# Designing a nanobody against the toxin RelG

RelG is the toxin of a bacterial toxin-antitoxin pair. The site covered here lies near its N-terminus and includes a strand, the adjoining helices and the loops between them.

Target sequence: MVWTIEFQEKPLKQLEKLGKTNATRIVSFLTDRIAMDGNPRRTGQALQGSELGNYWRYRVGDYRILCDIQDNKLVVLVIEIGHRKEVYR

Starting nanobody (VHH, 126 residues): QVQLQESGGGLVQAGGSLRLSCAASERTLSNYNVGWFRQGPGKEREFAAAILWVTGITYYADSVKGRFTISRDNDKNTVYLQMNSLKPDDTAVYYCAAVSKNRILTPRQIAEYDYWGQGTQVTVSS

Backbone model:
């Protein structure tokens, strides 16, 4: 079963602003490693406090990709792209 | 909705070249990821090439890699398929297909594309 990757407007704009190398790496990860695998939860990890929910996080280099995994639609919805350094500690 | 129109098909001798064009009824084909599919005589429609708007990443079927080049011209609202070194096995109806740019698919999957053109015939003679 193959999953579809969709982007909300904010992360789509974030993707458009990334350099081509980083955008390609993120897109290839989502398509080749996540969508084609058939199990979007095989890698990555659930957000803390949402182990029963659908929010999932993947790491691609210095980027973190927050997704809403929608099992009934077979959609992995990208809701945010974050850079590791933009997290305030 | 977007309406797609292919052009540039025709008869060509083996070894020759053709350039197919895909134009959209709306002004910005750049709002879509675009693919080319083809259906040869007695065969199922199969993936040939695709281009993702956001990144410019291109994908090709193994059977056309190195011979076909997909590209876009945003000023002309057009996506092209340049076909070089054509072979009789490339004979097919070629279809342009599109899906919203916010959906990043496995671009080889025909079922993931929402909008289709009517097709243009390419015939490669020996």

Numbering is sequential along each chain, with no antibody scheme applied. All structures here are computer predictions, and outcomes come from evaluating their interfaces rather than from experiment.

At the start, the binder's CDR3 runs alongside the target strand T4 to F7, while CDR2 rests against the helical surface from L12 to V27. Each mutant is built on the current lead and compared with it.

## CDR3 along the strand and its CDR2 neighbours

Y59F/I104A ranks lower than the starting design. In CDR3, I104 hydrogen-bonds backbone to backbone with target I5 and packs against F7 and V27, while Y59 in CDR2 only grazes V27. The mutant has no reliable docked model. Alanine probably leaves that hydrophobic patch unfilled, though the lost hydroxyl at 59 could also matter.

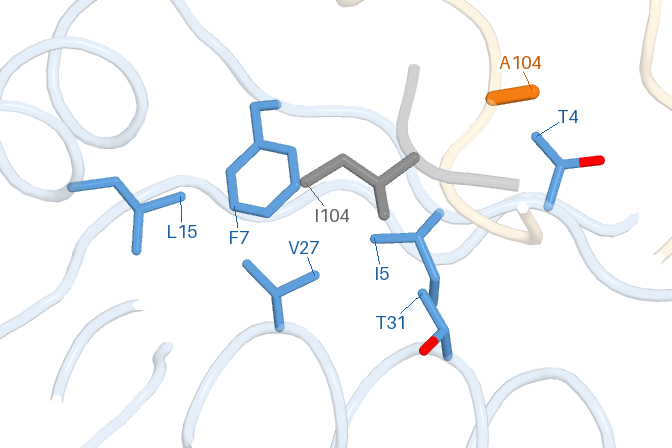
Binder change I104A near target I5, F7 and V27, with the old side chain gray, the new one orange and target residues blue. Dashes in these pictures mark polar contacts in a single prediction; the description keeps to bonds found in a majority of the models.

With Y59E/N102T, computed binding goes down. N102 in CDR3 makes a backbone pairing with target F7 and also hydrogen-bonds to that residue's main chain. Threonine branches close to the backbone, and glutamate brings a charge near the target's nonpolar V27. Either could be responsible, and the placement is too uncertain to tell.

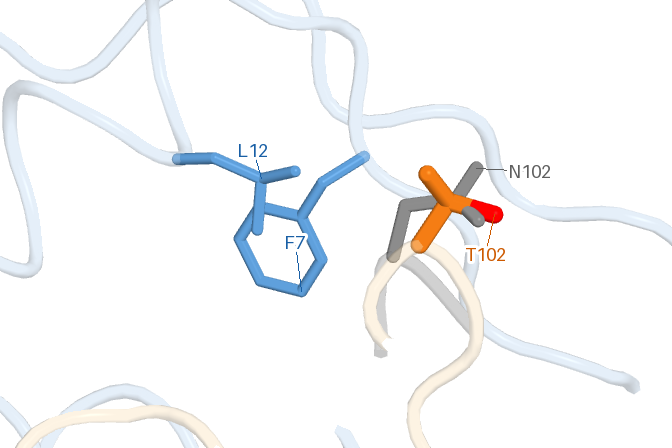
Binder change N102T beside target F7 and L12.

N102S is expected to hurt. This isolates position 102, and again no dependable complex emerges. Serine may be too short to replace asparagine beside target F7.

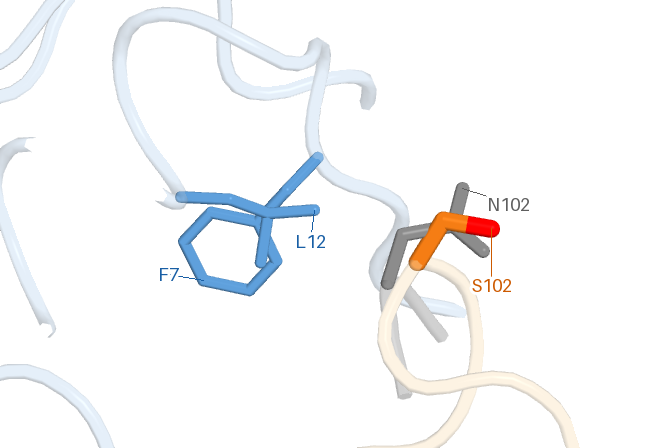
Binder change N102S beside target F7 and L12.

L52N/K101T ranks far lower, without a trustworthy binding mode. K101 in CDR3 lies against target L12, presumably using the hydrocarbon part of its long side chain, and L52 in CDR2 just brushes V27. Both replacements offer less nonpolar surface, a plausible cost that cannot be divided between them.

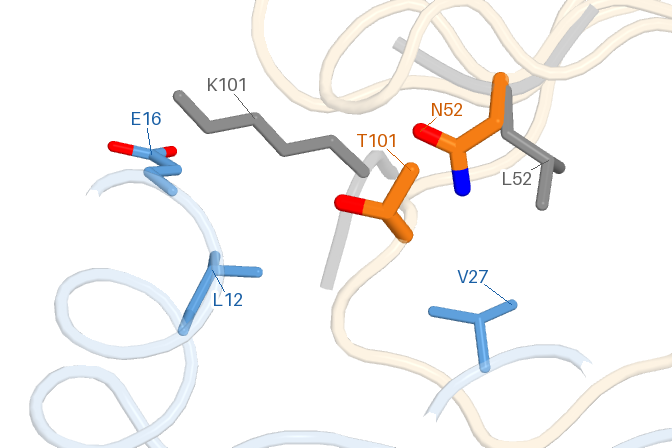
Binder changes K101T and L52N near target L12, E16 and V27, with the mutant laid onto the earlier design's pose.

Computed binding drops sharply for K101F/R103F. In the starting design, R103 of CDR3 packs against target E6 and forms a salt bridge with it, while K101 covers L12. Phenylalanine cannot pair with a glutamate, and the swaps strip positive charge from a loop facing acidic residues. That is a likely explanation, although the modelled pose is too doubtful to confirm it.

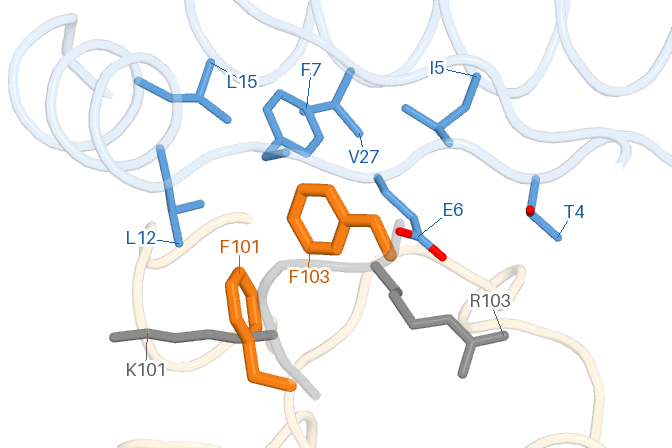
Binder changes R103F and K101F near target E6, F7 and L12.

N102Y ranks higher and becomes the current lead. Tyrosine keeps the backbone pairing with target F7 and gives up asparagine's additional bond there. In exchange, it packs against E9 and L12 and hydrogen-bonds to E9, suggesting that a large ring with a polar tip suits this spot. CDR2 adjusts too: W53 meets target L12 and E16, T55 reaches K20, and V54 loses E16.

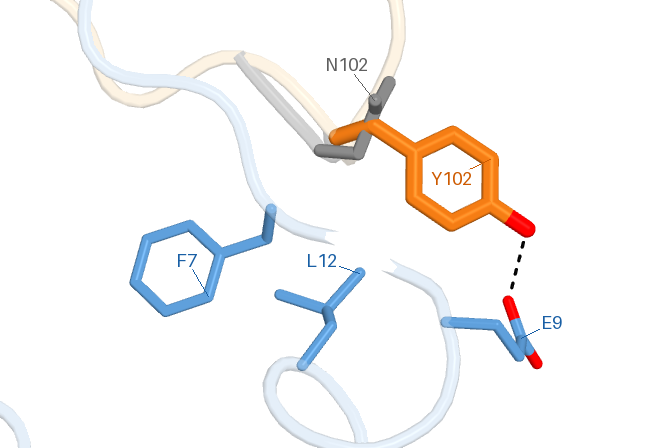
Binder change N102Y beside target F7, E9 and L12.

P107N is expected to help, so it is carried forward. The CDR3 proline has no lasting contact with the target, whereas asparagine rests against M36. Binder V54 also regains target E16, and Y102 picks up Q8. The benefit may come from the new contact or from a loop freer to settle.

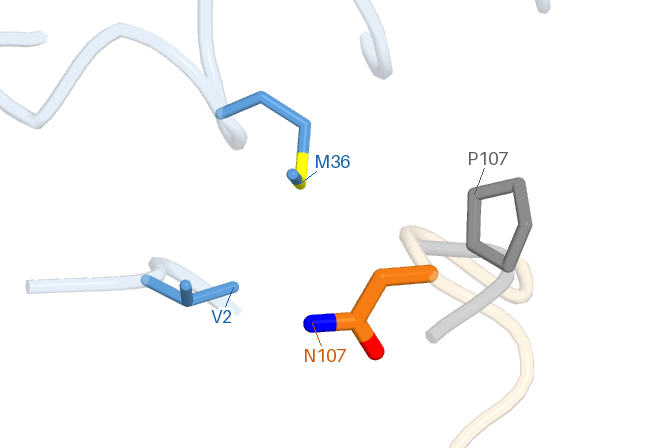
Binder change P107N near target V2 and M36.

## CDR2 on the helical surface

V54I/T55P ranks far below the current lead. There, V54 sits against target L15 and E16, and T55 against E16, G19 and K20. Afterwards, I54 only skims L15 and A23, and P55 hardly reaches K20. CDR3 also loses the R103 salt bridge to target E6 and the Y102 contact with Q8, so the disturbance appears to spread beyond CDR2.

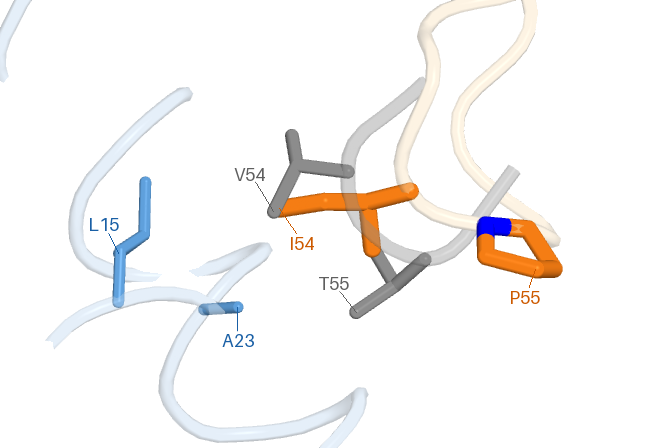
Binder changes T55P and V54I near target L15 and A23, with the old binder laid onto the new pose.

V54I/N107L sends computed binding far down. The changes alter V54's fit against target L15 and E16 and replace the asparagine touching M36. Leucine might seem a natural partner for methionine, but no credible pose results, and the contacts cannot show which change costs more.

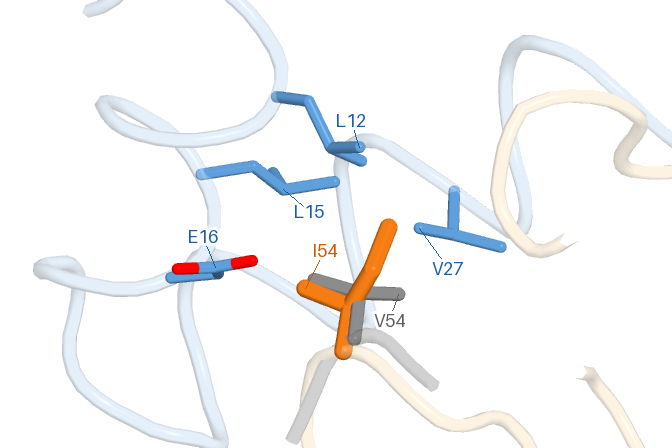
Binder change V54I near target L12, L15, E16 and V27.

V54I alone is expected to hurt. Isoleucine keeps target L15 but loses E16, its neighbour T55 comes away from E16 and G19, and Y102 loses Q8. One extra methylene seems enough to unsettle a snug fit.

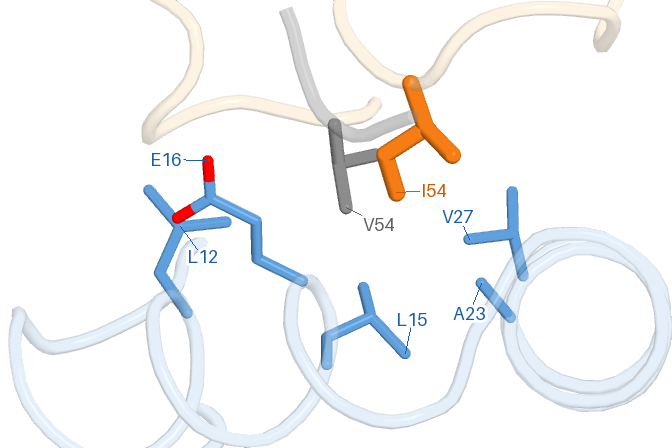
Binder change V54I beside target L12, L15 and E16.

## CDR1 and the CDR3 stretch near target M36

For N31D/T106P, computed binding goes up, and both changes join the current lead. In CDR3, T106 touches target A35, whereas proline lies against T31 and M36. Its nonpolar ring may suit that surface and steady the loop. Binder R103 shifts its packing from target T4 to E6, and I104 stops packing against I5. Position 31 in CDR1 makes no persistent contact either way, so proline is the likelier contributor, but it is not tested separately.

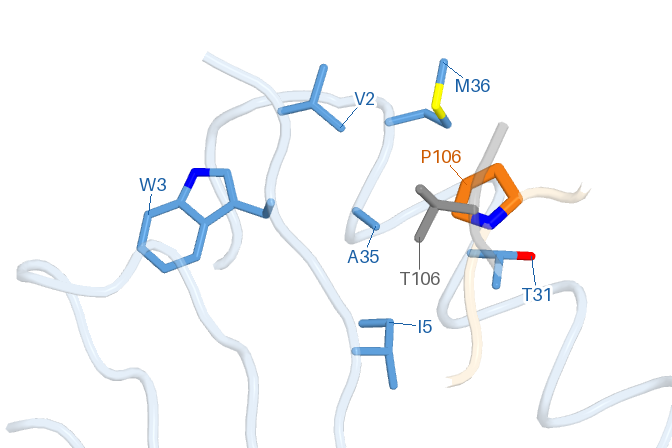
Binder change T106P near target T31, A35 and M36.

## CDR2 around target L15 to K20

T55P/E112A ranks much lower. In the current lead, T55 hydrogen-bonds through its backbone to target E16 and lies against E16, G19 and K20. Proline, which has no backbone NH to donate, holds none of these contacts. V54 also leaves target L15 and E16, and Y102 leaves Q8. New links form, from W53 to L15 and E16 and through a K101 salt bridge to E16, but apparently fail to compensate. Position 112 in CDR3 stays off the target, making proline the main suspect.

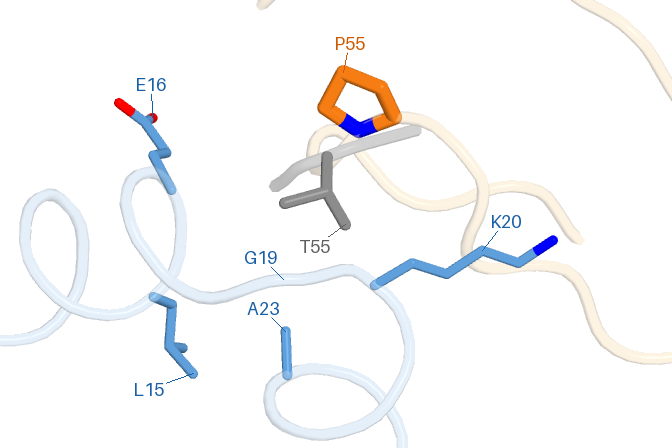
Binder change T55P near target E16, G19 and K20.

V54I, now on the lead containing P106, lowers computed binding. Valine touches target L12, L15 and E16, and isoleucine drops L15. T55 picks up L15 but loses E16 and G19, while W53 loses L12. As before, the larger side chain seems to displace its neighbours.

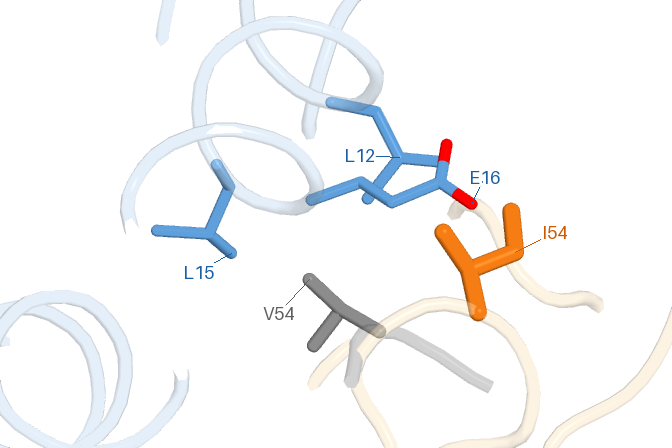
Binder change V54I beside target L12, L15 and E16.

W53S/T55H ranks higher and takes over as the current lead. Serine gives up tryptophan's contact with target L12. Histidine trades threonine's bond to E16 for hydrogen bonds to the backbone of L15, E16 and L18, and packs against E16, K20 and A23. Helix ends expose backbone groups that a polar ring can satisfy, which may explain the gain. Removing the bulky tryptophan could contribute too.

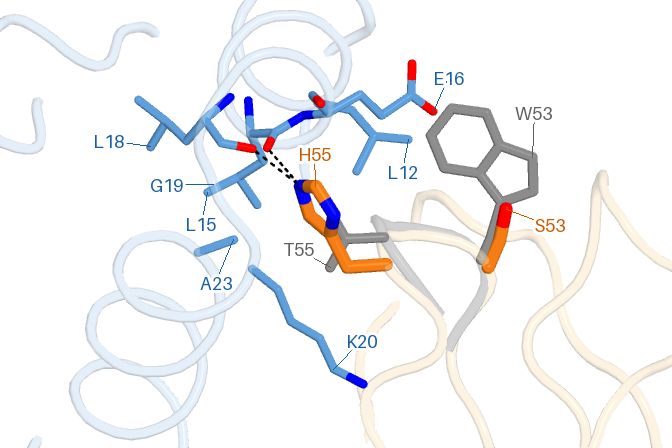
Binder changes T55H and W53S near target L12, L15, E16, L18, K20 and A23.

## CDR3 at and away from the strand

Y102D is expected to hurt badly. Aspartate retains the backbone pairing with target F7, but loses tyrosine's packing on Q8, E9 and L12 and puts a negative charge near E6. Lost surface and repulsion probably both count. Binder I57 gains target V27 and K101 forms a salt bridge with E16, yet these do not make up the difference.

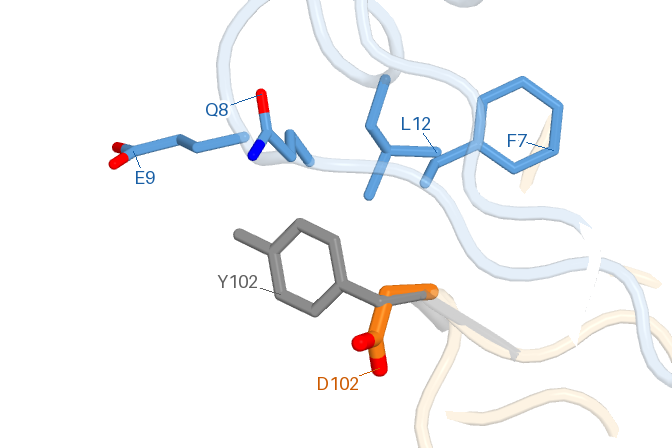
Binder change Y102D beside target F7, Q8, E9 and L12.

A111R leaves computed binding about the same and is not kept. Neither residue makes a stable target contact from this CDR3 position, so the added charge seems to have no partner.

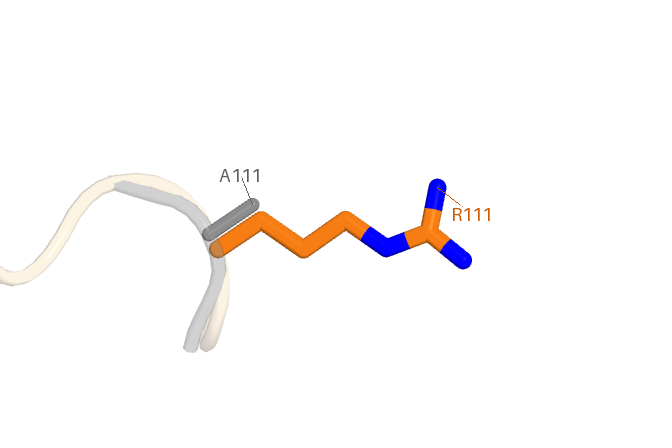
Binder change A111R, with no target residue close enough to draw.

## What RelG wants from a binder

The best design carries N31D/W53S/T55H/N102Y/T106P/P107N. It ranks far above the start, and its interface is predicted with confidence.

Final sequence: QVQLQESGGGLVQAGGSLRLSCAASERTLSDYNVGWFRQGPGKEREFAAAILSVHGITYYADSVKGRFTISRDNDKNTVYLQMNSLKPDDTAVYYCAAVSKYRILPNRQIAEYDYWGQGTQVTVSS

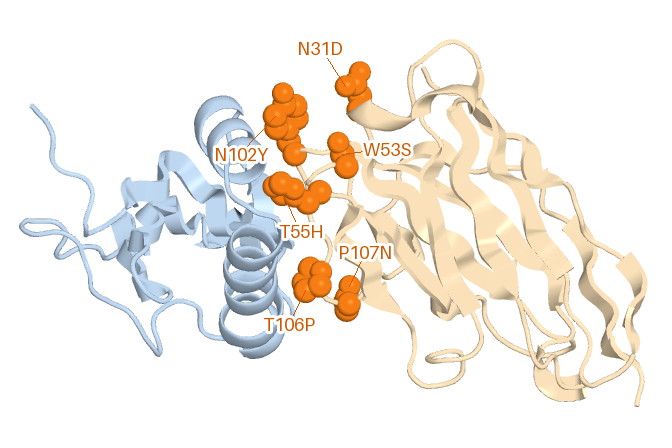
The whole final complex, with the target pale blue, the binder pale orange and side chains that differ from the start as orange spheres.

The predictions favor a CDR3 that pairs with the target strand, backbone to backbone, from binder 102 to F7 and from 104 to I5. Position 102 does best with tyrosine, which covers target Q8, E9 and L12. Around it, keep the long K101 against L12, the positive R103 against E6 and the hydrophobic I104 against F7 and V27, bearing in mind that these are only tested in paired changes. Binder L105 covers target T4, and the nonpolar P106 fits T31, A35 and M36. Asparagine is favored over proline at 107, although its M36 contact does not persist in the final model.

In CDR2, the models prefer a compact valine at 54 against target L15 and E16. Histidine at 55, tested together with serine at 53, bonds to the target backbone around L15 to L18, while I57 covers A23 and T24.

The predictions argue against small or acidic residues at binder 102, isoleucine at 54 and probably proline at 55. They also discourage changes that remove the positive charges at 101 and 103 together or shrink I104. Adding charge away from the interface, as at 111, brings no computed gain.